The target was a phage tail assembly protein from Rhizobium sp. Root149, possibly just one domain of it. Its site combined strands, loops and helices, with hydrophobic side chains lying alongside charged ones. The binder was an antibody Fv, made of heavy (HC) and light (LC) variable domains.

Target sequence: MMMVTVTLKKPVEHDGGKLTELHFNREAEVGDMILASRFSTNEEKTAVMLAALSDTPLPLFKKIKLPDFNRILDQTKHLLSDLEGNE

Starting design: VH: EVQLVESGGGLVQPGGSLRLSCAASGFTLSSYYMHWVRQAPGKGLEWVASINLGEGSTSYADSVKGRFTISADTSKNTAYLQMNSLRAEDTAVYYCARGGDWYTDVLSPELYFAYWGQGTLVTVSS VL: DIQMTQSPSSLSASVGDRVTITCRASQSINFSLAWYQQKPGKAPKLLIYSALFLQSGVPSRFSGSRSGTDFTLTISSLQPEDFATYYCQQGRRSTPKWTFGQGTKVEIK

Co-folded model of the target and the binder:
């Protein structure tokens, strides 16, 4: 199973949507890289890639607290390593 | 202005073939997902097939896999649906549709059917 | 495959009513859901994309919400032009098959 689920310790809300957990259920594609290339820093590119892989709207993803984001990054690094080189 | 115009529908016998066309204007076809969605008389919407030439991907509903082929001709800015081995249950209005515009706060707008043509009727009957 | 179960299949309502239509996905689709309106003899029209966001040109009386795999389209005050059939649709790159709910016909009471 390629699925990774990360439960947020601090859920986020936006306009009738609540994000309590993220499901990472696909491999990254060239389209994800093209989208991320519109951002200048590796941190932004990584966040955009993770938002895309979890089908999470960027306004909601941007509200994820940093401790939760670090847990997301740690648990999903295998999905990103080939796209970002030596992460 | 984005416009999609379907053509090629008509009456065909079971086992026959038709090719539908979707002439696109106001955008470059290869930059988007293009879809075919059908609606049998009095019934709901059913996705049929999708193509993105830039990513080289195609997908088909199980009900049409092996019988239908989606393709595109970028020089004519036109998508196609080749329908072979037609059956009575393929009778429907066939819509072509395009995904939403890129560069939004939502990271995959191309997967929603933002623009639709008027539809073309395919009737499969003896 | 992901199934979208839409309810109710039809409803009767009066102008000014608050109308709520729901879709349930058979498995997690995150926010990858859209809502469409279709009037007889016309192509569908996109109302809501990514579960929450209003398409340009769509009146603000339409809104979308999500709780887990349950999605809701709300019309806060039904207008005469809102009598139509409504469909939800899922679409994700992770499962590149697009599926629609069965539709909800909204009729005048």
């Amino acid at each position: 199973m390629m699925m990774v689920t990360v439960t947020l310790k601090k859920p986020v809300e936006h306009d009738g949507g609540k994000l309590t957990e993220l499901h990472f259920n696909r491999e990254a594609e060239v389209g994800d890289m093209i989208l991320a290339s519109r951002f200048s820093t590796n941190e932004e590119k990584t966040a955009v890639m993770l938002a895309a892989l979890s089908d999470t709207p960027l306004p909601l993803f941007k509200k994820i607290k940093l401790p939760d984001f670090n847990r997301i990054l740690d648990q999903t690094k295998h999905l990103l390593s080939d796209l970002e080189g030596n992460e | 202005e984005v416009q999609l115009v379907e053509s090629g529908g008509g009456l065909v016998q079971p086992g026959g073939s038709l090719r539908l066309s979707c002439a696109a204007s106001g955008f470059t076809l290869s930059s988007y997902y293009m879809h075919w969605v059908r609606q049998a008389p009095g019934k709901g919407l059913e996705w049929v097939a999708s193509i993105n030439l830039g990513e080289g991907s195609t997908s088909y509903a199980d009900s049409v896999k092996g019988r239908f082929t989606i393709s595109a001709d970028t020089s004519k800015n036109t998508a196609y649906l080749q329908m072979n081995s037609l059956r009575a249950e393929d009778t429907a209005v066939y819509y072509c549709a395009r995904g939403g515009d890129w560069y939004t706060d939502v990271l995959s707008p191309e997967l929603y059917f933002a623009y639709w043509g008027q539809g073309t009727l395919v009737t499969v009957s003896s | 495959d992901i199934q979208m179960t839409q309810s109710p299949s039809s409803l009767s309502a009066s102008v000014g009513d608050r109308v709520t239509i729901t879709c349930r996905a058979s498995q997690s689709i995150n926010f990858s859901l859209a809502w469409y309106q279709q009037k007889p003899g016309k192509a569908p029209k996109l109302l809501i994309y990514s579960a929450l966001f209003l398409q340009s040109g769509v009146p603000s009386r339409f809104s979308g919400s999500r709780s887990g795999t349950d999605f809701t389209l709300t019309i806060s005050s039904l207008q005469p032009e809102d009598f139509a059939t409504y469909y939800c649709q899922q679409g994700r790159r992770s499962t590149p098959k697009w599926t629609f709910g069965q539709g909800t016909k909204v009729e005048i009471k």

All structures and binding effects described here came from computational prediction rather than measurement. Numbering runs sequentially along each chain. Binder residues are marked HC or LC, and unmarked residues belong to the target.

## Design 1: HC L107Y, LC F53Y and LC R93N

With HC L107Y, LC F53Y and LC R93N in place, the binder was predicted to match the starting design, which remained the best so far. In CDR-H3, HC L107 had nestled against L35, V48, A51, A52 and L58, whereas tyrosine only grazed L35. LC Y53 kept P57 but lost P59. LC N93 gave up arginine's salt bridges to E29 and D32, but also its like-charge approach to R26. The contacts did not explain why these losses cost so little.

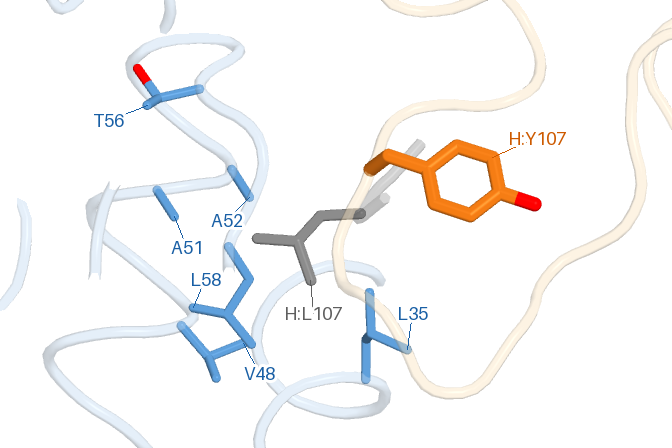
HC L107Y is shown with target L35, V48, A51, A52, T56 and L58, with the old side chain gray, the new one orange and target residues blue. Only one of the repeated predictions is pictured each time, with dashes for its possible hydrogen bonds; a bond that most other predictions lack is treated as absent in the text.

## Design 2: HC E55A and HC D105M

HC E55A and HC D105M likely made the binder neither tighter nor looser than the best design so far, and were not kept. Alanine removed a CDR-H2 negative charge near E29 but made no lasting contact. Methionine only brushed L58 and P59, where aspartate had rested against P59. The light chain gained contacts with H14, G16 and L60 while losing some with H23 and S54, perhaps an even trade.

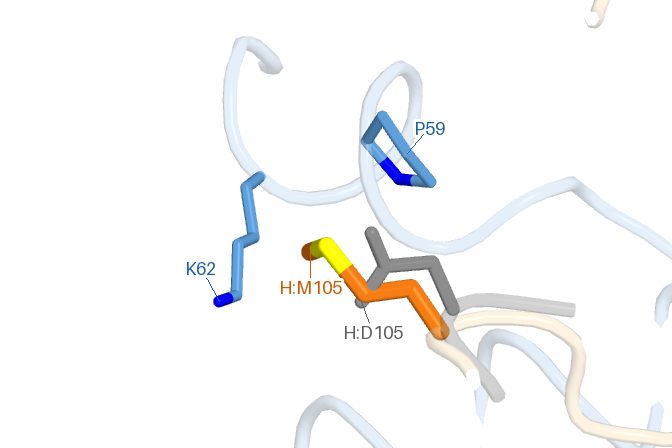
HC D105M is shown with target P59 and K62.

## Design 3: HC W102L and LC N30D

Under HC W102L and LC N30D, the modelled interface became stronger, and this became the best design so far. HC W102 had scarcely reached R38, while the leucine formed a backbone hydrogen bond to it. In CDR-L1, LC N30 had hydrogen-bonded to D55 and the backbones of H23 and S54. Aspartate instead hydrogen-bonded to H23, at the price of a negative charge near D55. Either new bond could have helped, since neither edit was tried alone.

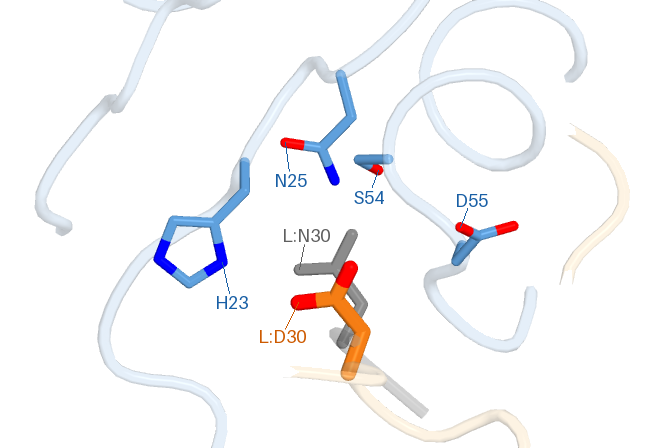
LC N30D is shown with target H23, N25, S54 and D55.

## Design 4: HC L107H and LC R93G

I'd call HC L107H with LC R93G a heavy loser for predicted binding, and the pair was dropped. No reliable bound arrangement emerged. The edits removed the leucine lying against the helical patch around L35 and L58, and the arginine paired with D32. Polar histidine may have suited that patch poorly, or glycine may have loosened CDR-L3.

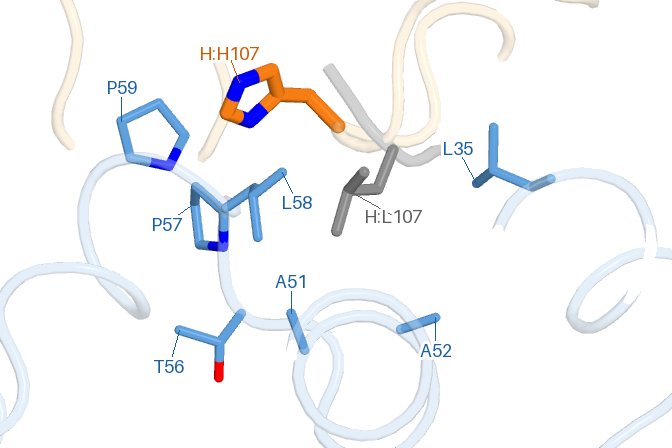
HC L107H is shown with target L35, A51, A52, T56, P57, L58 and P59.

## Design 5: LC F31L

The predicted effect of LC F31L on affinity was strongly detrimental, so phenylalanine stayed. Its ring had lain against L19, P57 and L60, and the leucine variant could not be placed with confidence. Because leucine is also hydrophobic, the loss suggested that this surface needed the breadth or flatness of a ring.

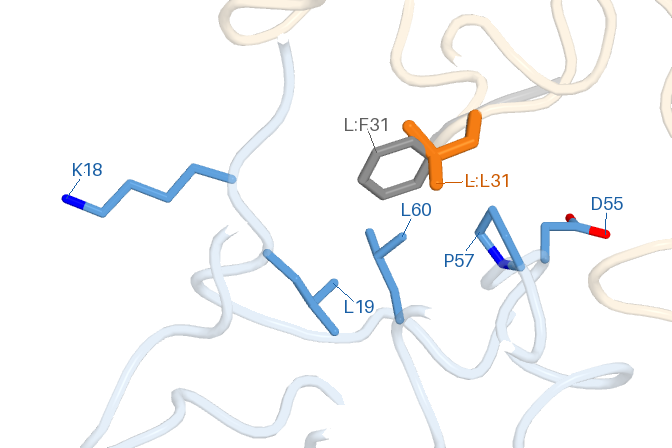
LC F31L, laid onto the earlier design's pose, is shown with target K18, L19, D55, P57 and L60.

## Design 6: LC S94F

The bottom line on LC S94F was poorer predicted binding, and it was set aside. This CDR-L3 serine had no persistent target contact in the best design so far, yet phenylalanine left the binding geometry uncertain. No lost contact explained the result, though a bulky ring may have been hard to fit beside the loop bearing R26.

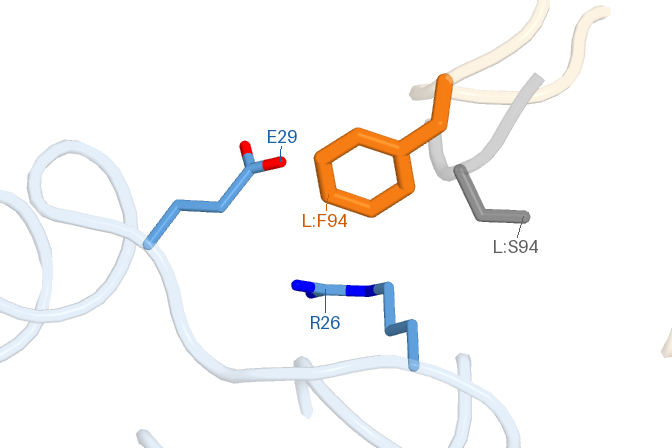
LC S94F is shown with target R26 and E29.

## Design 7: HC Y103N

With HC Y103N in place, the binder was expected to match the best design so far, so the edit was not adopted. Tyrosine had only skimmed R38, and asparagine made no steady contact. HC T104 picked up F39 while LC F31 lost L19. The tyrosine apparently contributed little at this stage.

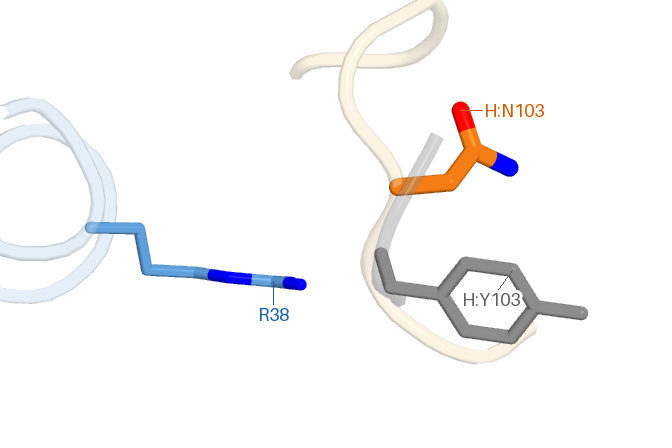
HC Y103N is shown with target R38.

## Design 8: LC P96K

LC P96K likely made the binder tighter, giving a new best design so far. Proline had made no lasting contact from CDR-L3, whereas lysine formed a salt bridge with E29. A long, positively charged side chain could reach this acidic loop residue, and that pairing was the simplest explanation for the gain.

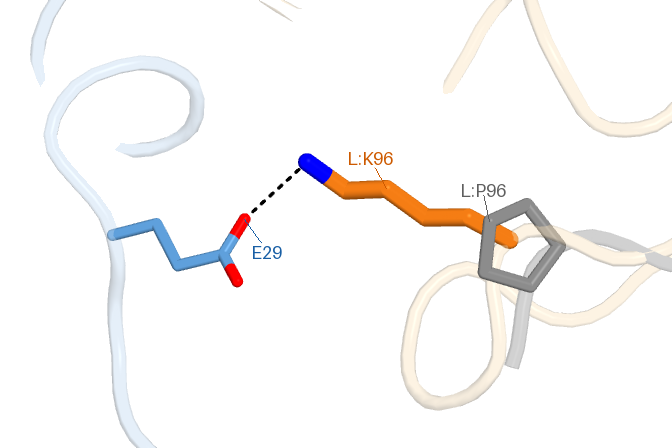
LC P96K is shown with target E29.

## Design 9: LC R93S

Under LC R93S, the computed interface became neither stronger nor weaker, and the best design so far was unchanged. Arginine had formed a salt bridge with D32 but sat close to the like-charged R26. Serine hydrogen-bonded to both R26 and D55, while neighboring LC R92 lost its salt bridge to D55. The new bonds and charge relief seemingly balanced the lost ion pairs.

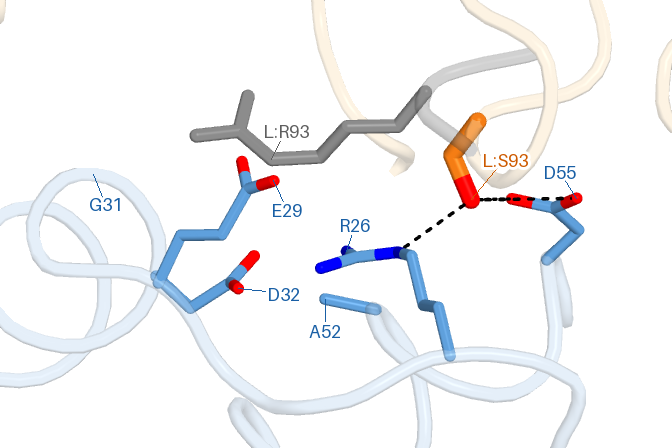
LC R93S is shown with target R26, E29, G31, D32, A52 and D55.

## Design 10: HC E55L, HC D105E and LC D30N

I'd call the combination of HC E55L, HC D105E and LC D30N a loser for predicted binding, and it was discarded. HC L55 lost glutamate's contact with G31. HC E105 traded packing against P59 for a backbone hydrogen bond with L58. LC N30 returned to the backbones of H23 and S54, giving up aspartate's bond to H23. That fitted a preference for aspartate, although the heavy-chain edits could also have been responsible.

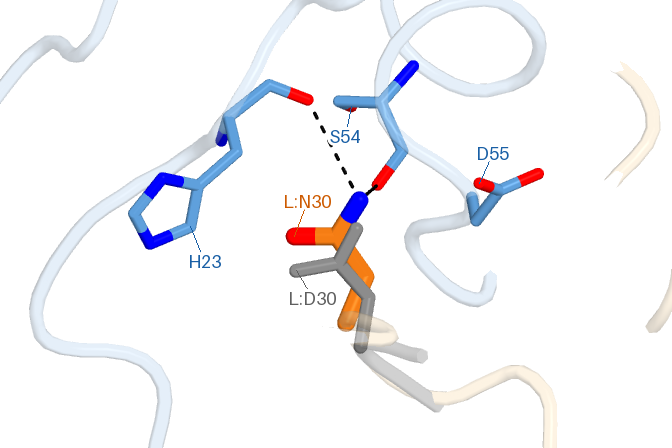
LC D30N is shown with target H23, S54 and D55.

## Design 11: HC E110G, LC R92Y and LC R93S

The expected effect of HC E110G, LC R92Y and LC R93S on affinity was beneficial, and all were carried forward in the new best design so far. LC Y92 replaced arginine's salt bridge to D55 with packing against it, and hydrogen-bonded to N25. LC S93 again bonded to R26 and D55, and LC F31 and LC S32 gained hydrogen bonds to D55. HC position 110 had no steady contact before or after.

Since LC R93S alone had been neutral, the gain probably needed at least one of its companions. Tyrosine may have completed a network around D55, but an indirect effect of glycine on CDR-H3 remained possible.

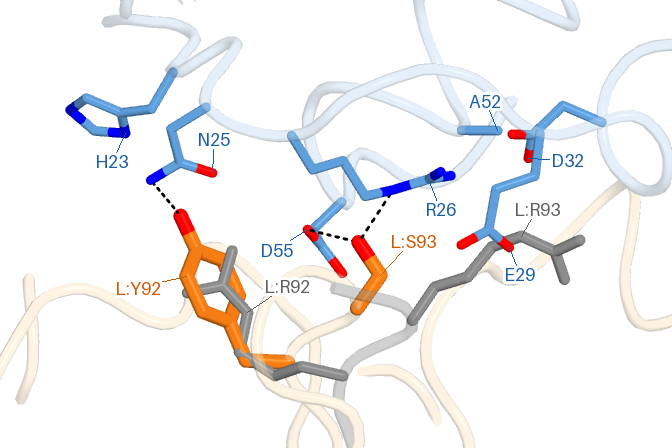
LC R93S and LC R92Y are shown with target H23, N25, R26, E29, D32, A52 and D55.

## Design 12: LC D30V

The bottom line on LC D30V was much poorer predicted binding, so aspartate stayed. Valine still touched D55 but lost both the hydrogen bond and the packing with H23, and LC F31 lost its backbone bond to D55. Polar bonding here evidently mattered more than removing the like charge beside D55.

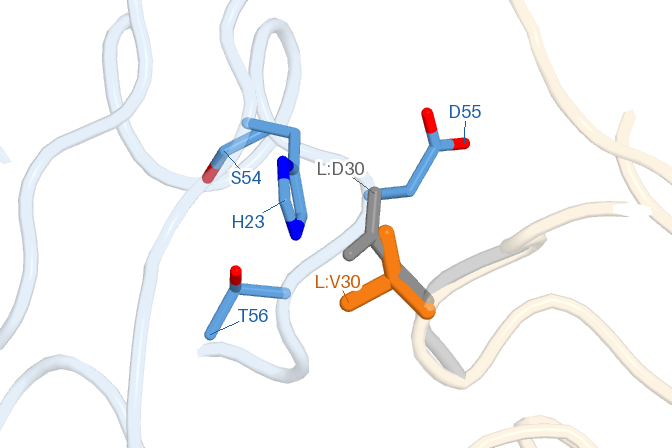
LC D30V is shown with target H23, S54, D55 and T56.

## Design 13: HC Y103W, LC I29K and LC F53M

With HC Y103W, LC I29K and LC F53M in place, the binder was predicted to fall far short of the best design so far, and none was kept. No dependable complex was modelled. HC Y103 had leaned on R38, LC I29 had grazed D55, and LC F53 in CDR-L2 had covered H14, P57, P59 and L60. Losing that ring was a plausible cause, but bulkier tryptophan or a new charge in CDR-L1 could also have hurt.

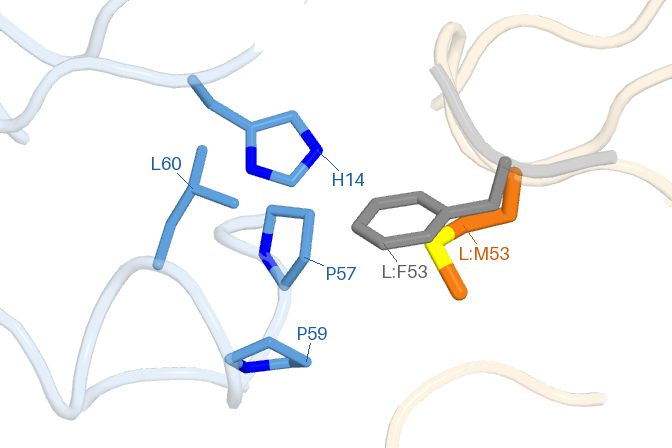
LC F53M, laid onto the earlier design's pose, is shown with target H14, P57, P59 and L60.

## Design 14: HC L107V, LC F53V and LC Y92F

HC L107V, LC F53V and LC Y92F likely made the binder far looser than the best design so far, and were dropped. The shorter HC V107 lost L58 and only brushed L35, T56 and P57. LC V53 retained none of the ring's contacts. LC F92 still lay against N25 and D55 but lacked the hydroxyl to bond with N25. Each edit removed something, so the blame could not be divided.

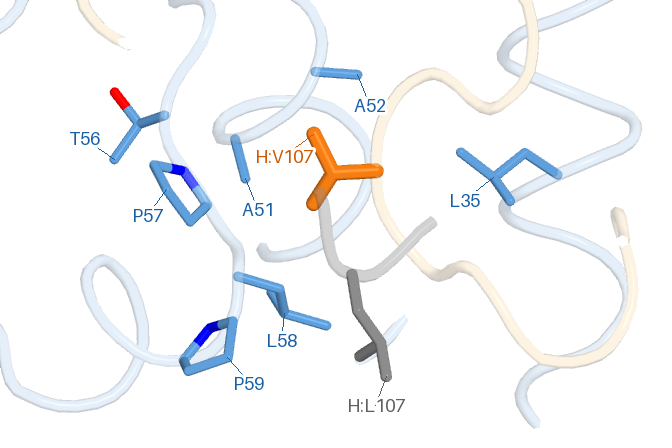
HC L107V is shown with target L35, A51, A52, T56, P57, L58 and P59.

## Design 15: LC K96Y

Under LC K96Y, the predicted interface became weaker, and lysine was retained. Tyrosine hydrogen-bonded to E29 in place of the salt bridge, and LC S94 lost contact with R26. Together with the earlier proline, this suggested that E29 was best met by a positive charge.

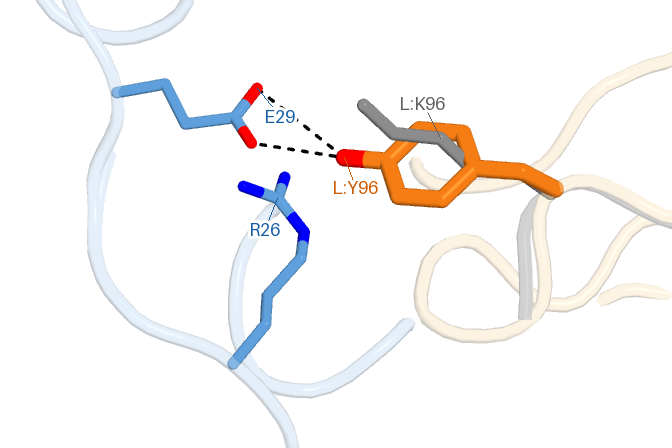
LC K96Y is shown with target R26 and E29.

## The resulting binder

Design 11 was the best overall, combining HC W102L and HC E110G with LC N30D, LC R92Y, LC R93S and LC P96K. It was predicted to bind far better than the start, with moderate confidence in the modelled interface.

Final design: VH: EVQLVESGGGLVQPGGSLRLSCAASGFTLSSYYMHWVRQAPGKGLEWVASINLGEGSTSYADSVKGRFTISADTSKNTAYLQMNSLRAEDTAVYYCARGGDLYTDVLSPGLYFAYWGQGTLVTVSS VL: DIQMTQSPSSLSASVGDRVTITCRASQSIDFSLAWYQQKPGKAPKLLIYSALFLQSGVPSRFSGSRSGTDFTLTISSLQPEDFATYYCQQGYSSTKKWTFGQGTKVEIK

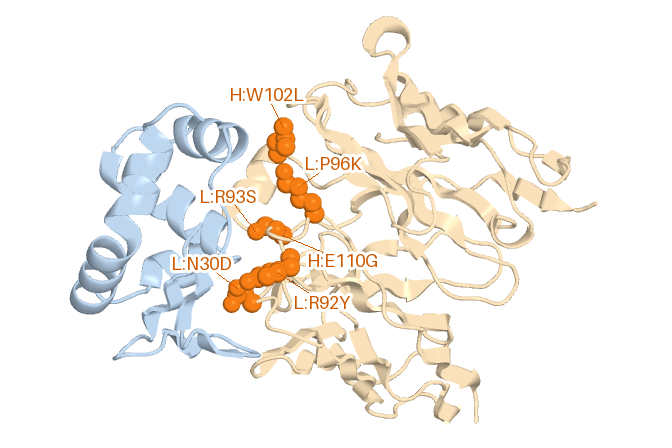
The whole final complex is shown with the target pale blue, the binder pale orange and side chains that differ from the start as orange spheres.

## What the target asked of a binder

The predictions favored an interface carried mainly by the light chain. Single edits gave the clearest support to LC F31 against L19, P57 and L60, to LC D30 bonding with H23, and to LC K96 pairing with E29. Combined edits also pointed to an aromatic ring at LC 53 over P57 and P59, and to the hydroxyl-bearing LC Y92 and LC S93 among N25, R26 and D55. In the heavy chain, HC V106 and HC L107 supplied hydrophobic contact with L35, F39 and L58.

The predictions argued against leucine at LC 31, valine at LC 30, a bulky ring at LC 94 and loss of the charge at LC 96. Less certainly, they disfavored nonaromatic side chains at LC 53 and histidine or valine at HC 107. Overall, they favored rings on the proline-rich surface and well-placed polar partners for H23, E29 and D55.